The target is a helix-turn-helix protein from an unclassified Bacillus, possibly a single domain of it.

Target sequence: MGGDAVKLTLNVEKVKEYMKFKGWDERALAEEMGVSYEQVYRVFRGLRNPGNEFIAKILKTCAGADFEQLFIFDEVLPKGNDDSNINF

Starting nanobody, numbered sequentially along the chain: QVKLEESGGGSVQTGGSLRLTCAASGRTDLIYKMGWFRQAPGKEREFVSGINSFDGRTGYADSVKGRFTISRDNAKNTVDLQMNSLKPEDTAIYYCAALVFRSSGGDIYLYIYWGQGTQVTVSS

A model of the two together, with the target as the first chain:
């Protein structure tokens, strides 16, 4: 970890809302993402944290969603962190 | 993980135009936003313009609205800043920046990556 960073968590509930909009269950989401159902199952239940490949695929698969809602920022977008370089 | 290379800087007279290009390589599929910052001598680095890599929404600093346009080419993994109606106060080093998702130690992070910068000089 080096330099400026902001920590965030996948907002599984918002992903599920988008899935409901698309008519997808977890198996359909896994198929759309090109990952195993087991990986979706484990990530959604907090049994495994998402890795870079999972993040890349969920961002691509859920591109129609409001991206800011798909993640929980540990702080409100780093306004409370005075590093304005993260506030695009 | 992500490397950014700027081009297109140079010198121009007041009222002129320049087009900056930033080329991204590496894990470009994890780029959340790309954009431009600038730093004039004796001043802090400031935001100029940004674009969301997924939905294409753009943002601009008030000082450049209406004069600068950011655009992207996903096939080339490039972001351009078209700068029109340039003023002497636009003189600065312009840096490309990318906010990038990274999973590390079981957590998800957004990191900022910087280019080397390209000089823009606007003469009276």
């Amino acid at each position: 970890m080096g330099g400026d960073a902001v920590k965030l968590t996948l907002n599984v509930e918002k992903v599920k809302e988008y899935m409901k909009f698309k008519g997808w269950d977890e198996r359909a989401l896994a198929e759309e993402m090109g990952v195993s159902y087991e990986q979706v199952y484990r990530v959604f239940r907090g049994l495994r944290n998402p890795g870079n490949e999972f993040i890349a695929k969920i961002l691509k698969t859920c591109a129609g969603a409001d991206f800011e809602q798909l993640f929980i920022f540990d702080e409100v977008l780093p306004k409370g962190n005075d590093d304005s370089n993260i506030n695009f | 993980q992500v490397k950014l290379e700027e081009s297109g800087g140079g010198s121009v007279q007041t009222g002129g135009s320049l087009r900056l290009t930033c080329a991204a390589s590496g894990r470009t599929d994890l780029i959340y936003k790309m954009g431009w910052f600038r730093q004039a001598p004796g001043k802090e680095r400031e935001f100029v313009s940004g674009i969301n890599s997924f939905d294409g929404r753009t943002g601009y600093a008030d000082s450049v609205k209406g004069r600068f346009t950011i655009s992207r080419d996903n096939a080339k993994n490039t972001v351009d800043l078209q700068m029109n109606s340039l003023k002497p106060e636009d003189t600065a080093i312009y840096y490309c920046a990318a906010l990038v998702f990274r999973s590390s130690g079981g957590d998800i992070y957004l990191y900022i990556y910087w280019g080397q910068g390209t000089q823009v000089t606007v003469s009276s």

All the structures and outcomes below are predictions from computation, and none has been checked by experiment.

The first trial is p.Leu99Phe/p.Leu110Phe, both in CDR3. Leu99 rests against the target's C-terminal Phe88, while Leu110 pairs its backbone with target Val6 and lays its side chain on target Leu8. The variant scores far below the starting nanobody, which remains the working design. No reliable pose emerges, so crowding by one or both rings is only a guess.

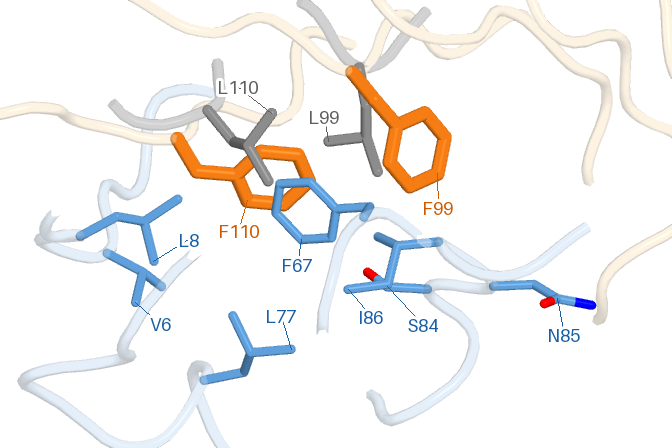
The p.Leu99Phe/p.Leu110Phe swaps near target Val6, Leu8 and Ile86, with old side chains gray, new ones orange and target residues blue. Throughout, dashed lines are the polar contacts of just the one model drawn; the discussion ignores those that don't recur across predictions.

Next comes p.Asn52Lys/p.Arg57Tyr in CDR2, where the binder's Asn52 grazes target Phe67 and Glu68, and Arg57 just reaches that glutamate. The calculation finds little to choose between the two designs, and the swaps are not kept. Lys52 forms a salt bridge with target Glu68, while Tyr57 finds no lasting partner. Moving a positive charge along this acidic edge may amount to an even trade.

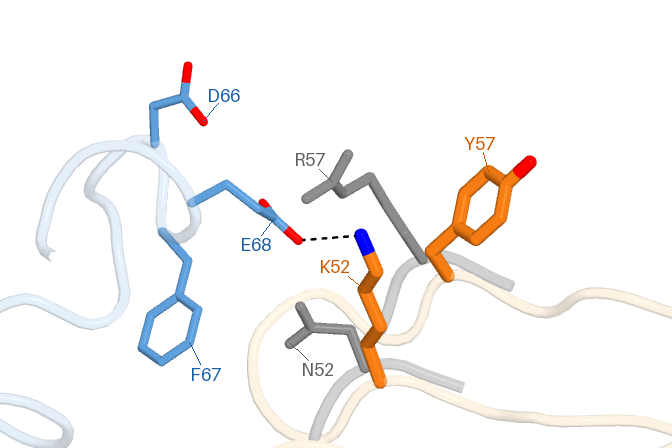
The p.Asn52Lys/p.Arg57Tyr swaps beside target Asp66, Phe67 and Glu68.

In p.Leu30Phe/p.Ile108Met, Leu30 of CDR1 starts out on the target helix bearing Asn52, Ile55 and Ala56. Ile108 of CDR3 pairs its backbone with target Leu8 and fits among Leu8, Leu10, Pro50, Ile55 and Phe71. The result is inferior by the score and is dropped. Its placement is too uncertain to read, but since both replacements are hydrophobic, these sites probably care about shape as well.

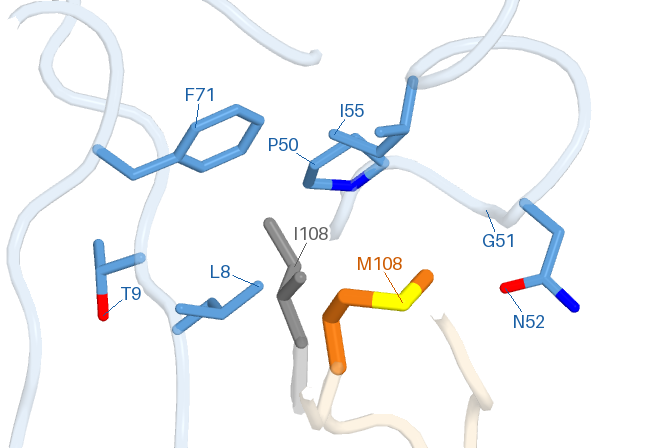
The p.Ile108Met swap among target Leu8, Pro50, Ile55 and Phe71.

The trial p.Arg27Lys/p.Arg57Tyr alters a CDR1 arginine that forms a salt bridge with target Glu53, together with the CDR2 arginine near target Glu68. The calculation disfavors it. Neither new residue holds a steady contact. Lysine preserves the charge at 27 but may lack the reach and hydrogen-bonding geometry of arginine, and this time no Lys52 is there to make up for Arg57.

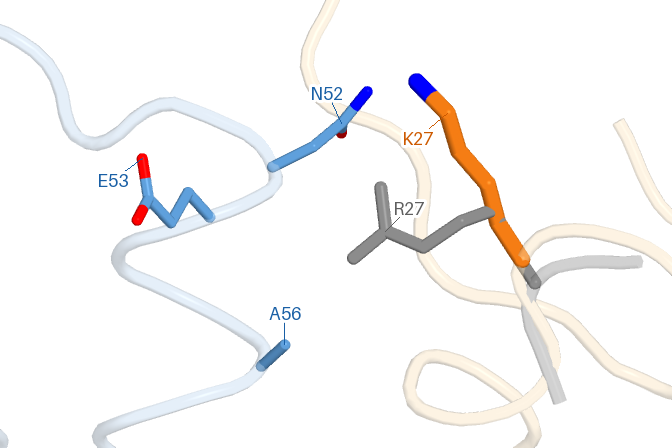
The p.Arg27Lys swap facing target Asn52, Glu53 and Ala56.

With p.Asp29Gly/p.Leu99Met, the contacts in question are Asp29 of CDR1 on target Ala56 and Leu99 on target Phe88. This pair scores below the working design. Both contacts disappear, as does the bridge from Arg27 to target Glu53. Glycine may loosen CDR1, and flexible methionine may make a poorer seat for the target's ring.

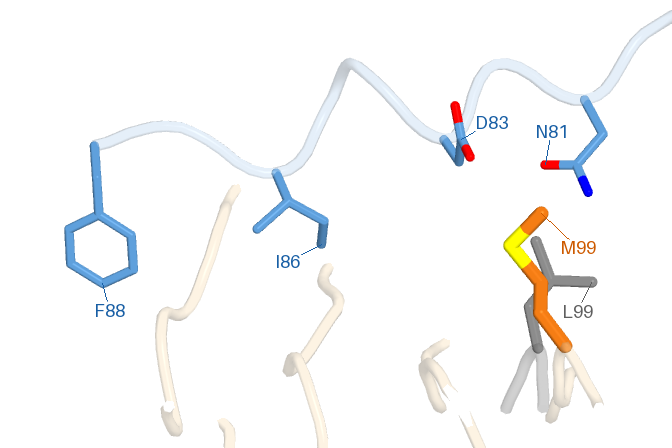
The p.Leu99Met swap near target Ile86 and Phe88.

Then comes p.Phe54Asn/p.Ile112Leu. Phe54 of CDR2 lies against target Leu59 and Phe67, and Ile112 of CDR3 touches target Asn85. The variant is superior by the score, and both swaps enter the working design. Asn54 retains only the Phe67 contact, Leu112 stays on Asn85, and the binder's Asp55 no longer sits close to the like charge of target Glu68. Relief of that repulsion could help, although it also vanishes in earlier variants that bring no gain, so the contacts leave the result largely unexplained.

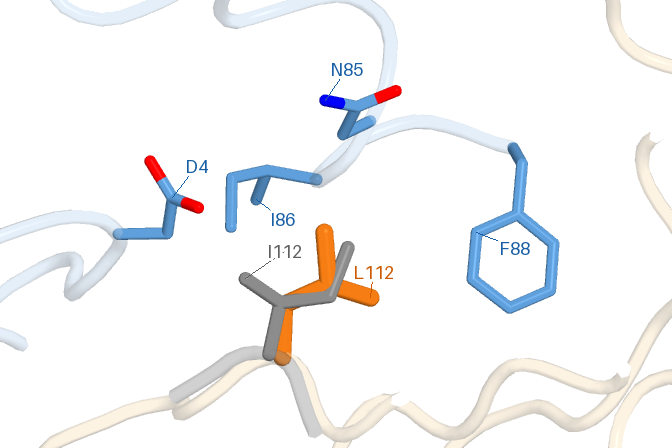
The p.Ile112Leu swap near target Asp4, Asn85, Ile86 and Phe88.

In p.Tyr32Leu/p.Ala97Leu, the CDR1 tyrosine being replaced leans on target Phe67 and hydrogen-bonds to Glu68, while Ala97 of CDR3 only brushes target Phe88. The calculation strongly disfavors the pair and gives no dependable pose. Leucine cannot supply the tyrosine's ring or hydroxyl, and it may be too bulky at 97. Either could be responsible.

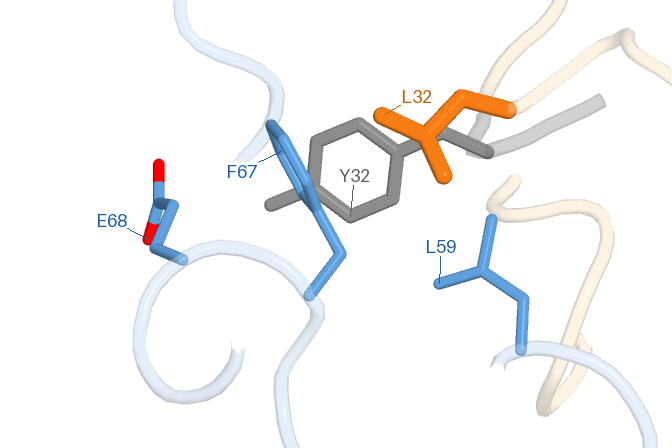
The p.Tyr32Leu swap beside target Leu59, Phe67 and Glu68.

The swaps p.Asn54Ile/p.Tyr109Leu replace the asparagine on target Phe67 and a CDR3 tyrosine lying along target Lys7. They score below the working design. Ile54 reaches target Leu59 and Ala63 as well as Phe67, and Leu109 still touches Lys7, but Leu110 loses a contact with target Phe73. Extra hydrophobic contact at 54 does not carry the pair, perhaps because that site suits a polar group or because a ring covers the lysine's aliphatic stem better.

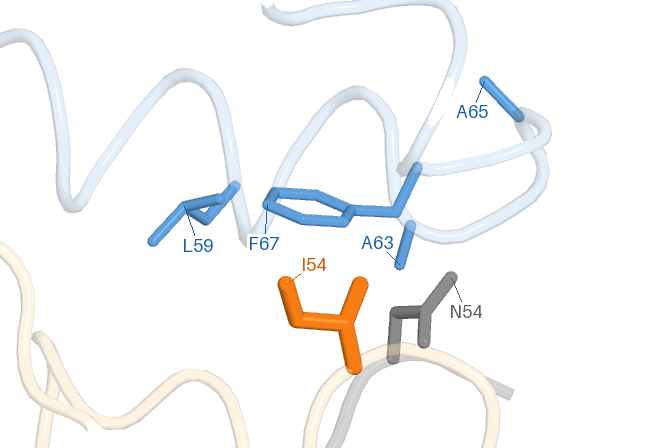
The p.Asn54Ile swap among target Leu59, Ala63, Ala65 and Phe67.

Now p.Leu30Met/p.Leu110Ile changes the leucine on target Asn52, Ile55 and Ala56 and the one on target Leu8 and Phe73. Conservative as it looks, the variant is far inferior by the score. Ile110 keeps the same partners, including the backbone bond to target Val6. Met30 gives up target Asn52, and Asp29 slips off target Ala56. Such small losses hardly explain so large a drop, though they may reflect a need for leucine's exact shape.

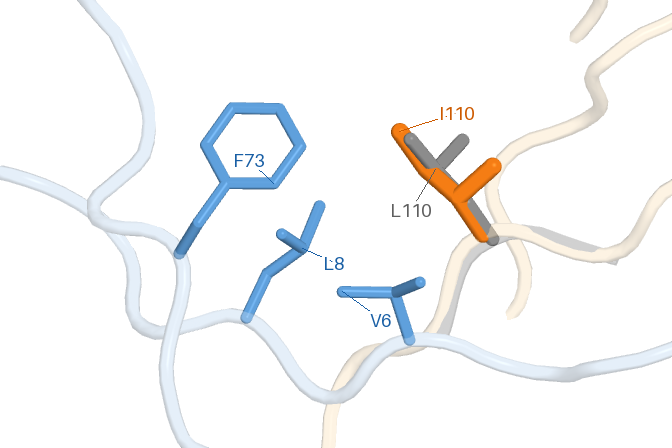
The p.Leu110Ile swap against target Val6, Leu8 and Phe73.

The next trial, p.Leu99Glu/p.Phe101Trp, concerns Leu99, now against target Ile86 and Phe88, and Phe101 of CDR3, which sits in a hydrophobic patch of target Leu8, Ile55, Leu59 and Phe71. It falls far below the working design in score. With no trustworthy pose, I can only suspect that a carboxylate is unwelcome among nonpolar groups, or that the indole overfills the patch.

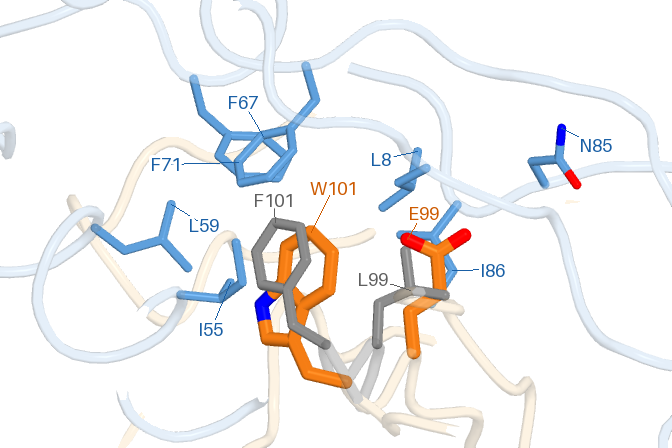
The p.Leu99Glu/p.Phe101Trp swaps with target Leu8, Ile55, Leu59, Phe71 and Ile86.

In p.Gly50Lys/p.Ile108Glu, Gly50 of CDR2 scarcely meets target Phe88, whereas Ile108 is nested among target Leu8, Leu10, Pro50, Ile55 and Phe71. The combination is heavily disfavored by the calculation. Lys50 gains packing and a hydrogen bond to the backbone of target Phe88. Glu108 keeps the strand pairing and hydrogen-bonds to the backbone of target Asn52, but its side chain leaves Leu8, Leu10, Pro50 and Phe71. Leu30 also comes off target Ile55 and Ala56. The new polar bonds probably cannot repay the lost hydrophobic packing.

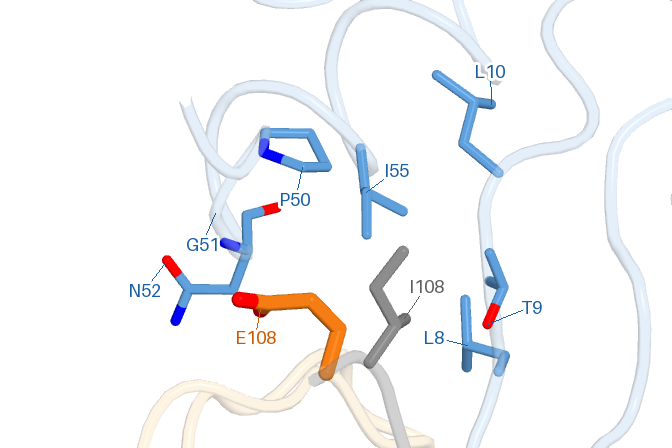
The p.Ile108Glu swap near target Leu8, Pro50, Gly51, Asn52 and Ile55.

Both swaps of p.Arg102Glu/p.Asp107Glu lie in CDR3, where Arg102 skims target Asn52 and Asp107 forms a salt bridge with target Lys7. The calculation favors this variant, and it becomes the working design. Both glutamates keep their predecessors' contacts, and Leu112 picks up target Ile86. The longer acid may meet Lys7 more comfortably, or the charge reversal at 102 may help indirectly, but the contacts do not settle it.

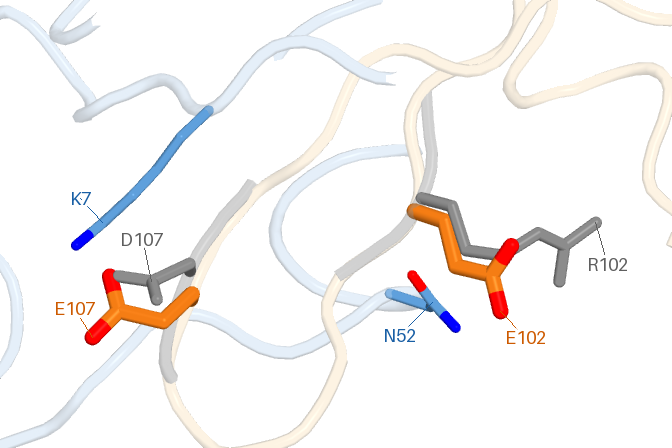
The p.Arg102Glu/p.Asp107Glu swaps beside target Lys7 and Asn52.

Along the same stretch, p.Tyr109Trp/p.Tyr111Val replaces Tyr109, on target Ala5 and Lys7, and Tyr111, on target Ala5. The pair scores above the working design and is carried forward. Trp109 covers target Val6 and Lys7, while Val111 has only a glancing contact with target Asp4 and Ala5. Ala97 settles against target Phe88, and Tyr32 and Lys33 let go of target Glu68. The broad indole plausibly covers the target strand better, while a β-branched valine could support the binder's own strand.

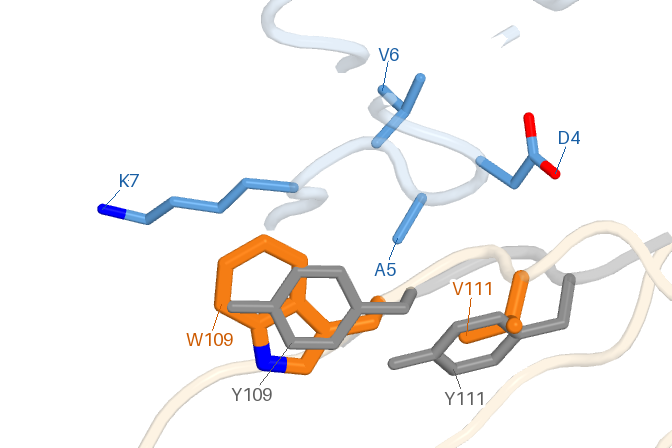
The p.Tyr109Trp/p.Tyr111Val swaps along target Asp4, Ala5, Val6 and Lys7.

The trial p.Leu30Ser/p.Ser103Asn takes the leucine on the target helix together with Ser103 of CDR3. That serine hydrogen-bonds to target Asn49, the Pro50 backbone and, through its own backbone, Asn52. By the score, the result is greatly inferior. Both new residues are left with only faint contacts near target Asn52, and Arg27 loses target Glu53. Serine is probably too small and polar to cover the helix, and asparagine may be too large for the loop leading into it.

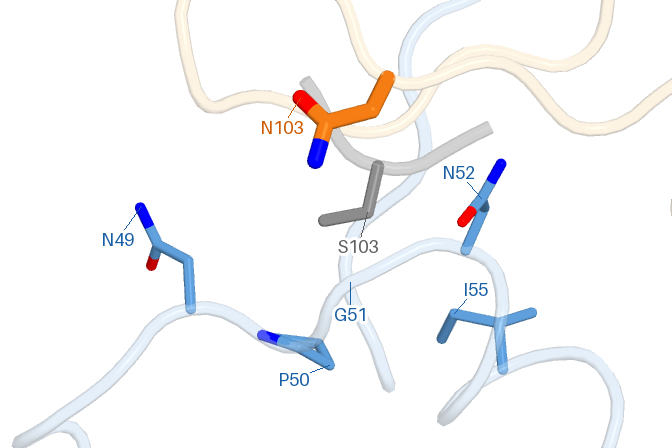
The p.Ser103Asn swap at target Asn49, Pro50, Gly51 and Asn52.

With p.Leu99Arg/p.Leu110Gly, the leucines on target Phe88 and on target Leu8 and Phe73 are exchanged together. The variant scores far below the working design. The binder shifts, and Arg99 hydrogen-bonds to the backbones of target Asp4 and Phe88 while still lying against Phe88. Gly110 retains the backbone bond to target Val6 but has no side chain to pack, which suggests that strand pairing alone is not enough here.

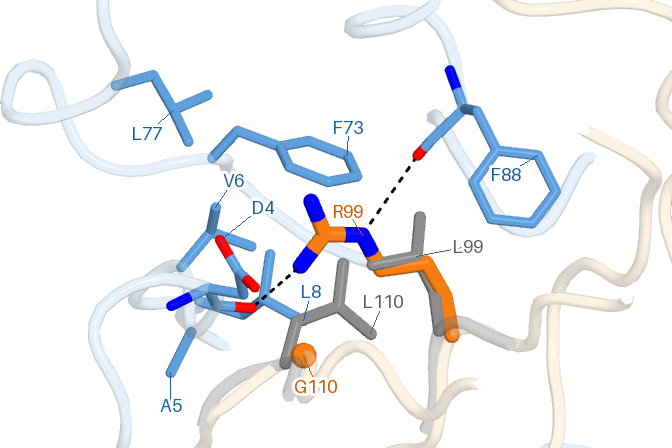
The p.Leu99Arg/p.Leu110Gly swaps near target Asp4, Val6, Leu8, Phe73 and Phe88.

In p.Leu30Tyr/p.Leu112Gly, Leu30 again begins on target Asn52, Ile55 and Ala56, while Leu112 now pairs its backbone with target Asp4 and touches Asp4 and Phe88. The calculation disfavors this by a wide margin. The pose moves, with Tyr30 trading target Ile55 for Glu53 and Gly112 keeping only its backbone bond. Arg27 loses its salt bridge, and Asn54 loses target Phe67 and a hydrogen bond to the Ala65 backbone. A bulky ring on the helix, a loosened strand end or both could displace the binder.

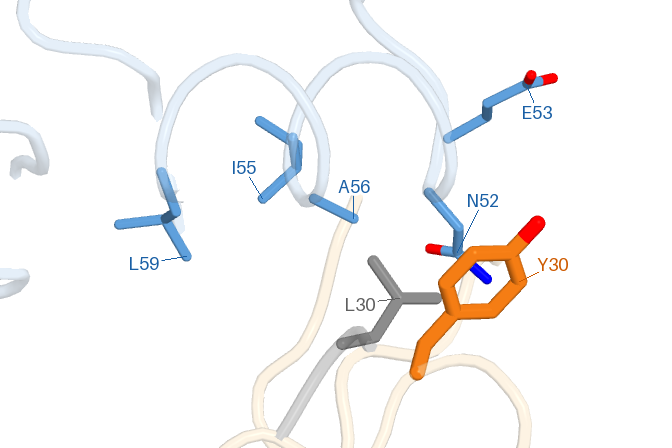
The p.Leu30Tyr swap over target Asn52, Glu53, Ile55 and Ala56.

The pair p.Gly59Ser/p.Phe101Asp changes a CDR2 glycine with no regular target contact and the ring lodged among target Leu8, Ile55, Leu59 and Phe71. It is far inferior by the score. The model cannot place the binder with confidence. Putting a charge into that hydrophobic patch is the likelier cause, though the serine is not tested separately.

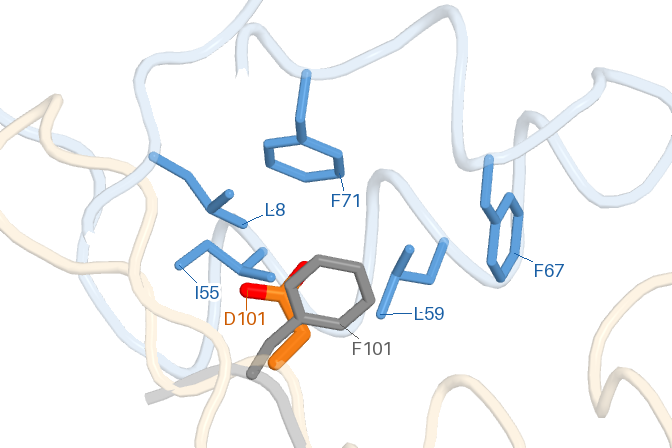
The p.Phe101Asp swap, laid onto the earlier design's pose, among target Leu8, Ile55, Leu59 and Phe71.

In p.Leu99Tyr/p.Glu107Ile, the old residues are the leucine on target Phe88 and the glutamate bridging to target Lys7. The variant scores below the working design and is not adopted. Tyr99 touches target Ile86 and Phe88, but Ala97 loses its contact with Phe88. Ile107 still lies against Lys7 without any salt bridge, and losing that charge pair is a plausible cost.

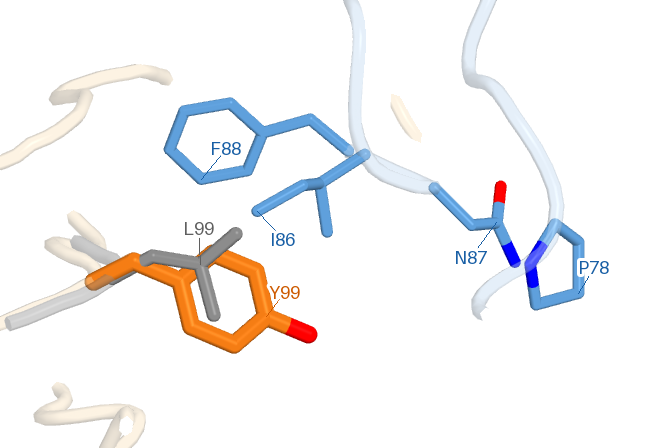
The p.Leu99Tyr swap near target Pro78, Ile86, Asn87 and Phe88.

The best design overall therefore carries p.Phe54Asn/p.Arg102Glu/p.Asp107Glu/p.Tyr109Trp/p.Tyr111Val/p.Ile112Leu. It scores far above the starting nanobody, and its interface is predicted with confidence.

Final sequence: QVKLEESGGGSVQTGGSLRLTCAASGRTDLIYKMGWFRQAPGKEREFVSGINSNDGRTGYADSVKGRFTISRDNAKNTVDLQMNSLKPEDTAIYYCAALVFESSGGEIWLVLYWGQGTQVTVSS

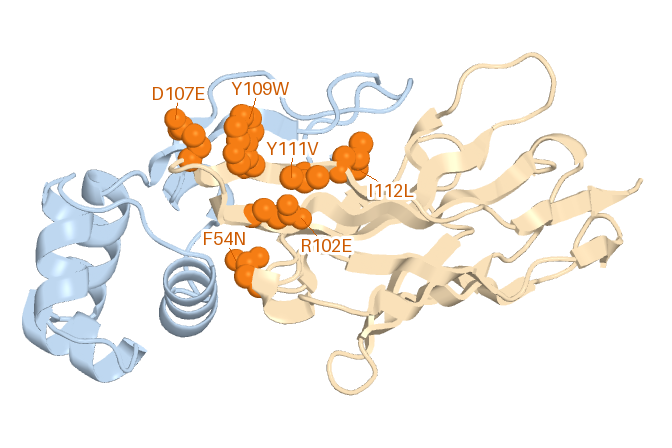
The whole final complex, with the target pale blue, the binder pale orange and the side chains that differ from the start as orange spheres.

What the predictions favor against this target is a CDR3 strand whose backbone, at 108, 110 and 112, pairs with target Leu8, Val6 and Asp4. Ile108, Leu110 and Phe101 cover the hydrophobic surface around target Leu8 and Ile55, with Leu30 on the adjoining helix. Leu99 and the small Ala97 join Lys33 and framework Phe37 and Phe47 around target Phe88. Because the swaps come in pairs, these preferences are inferences, but every variant that alters 30, 99, 101, 108 or 110 is disfavored.

Around that core, the calculation favors an acid at 107 and a broad aromatic at 109 for target Lys7, a small hydrogen-bonding serine at 103, and Tyr32 on target Phe67. It also favors arginine at 27 for target Glu53 and polar asparagine at 54, which in the final model bonds to the backbones of target Ala63 and Ala65 while Arg57 pairs with target Asp66. Glu102 and Val111 belong to favored pairs despite making little direct contact. The predictions argue against charges or larger rings at the hydrophobic anchors, against glycine in the paired strand, and against giving up close nonpolar packing for an extra hydrogen bond.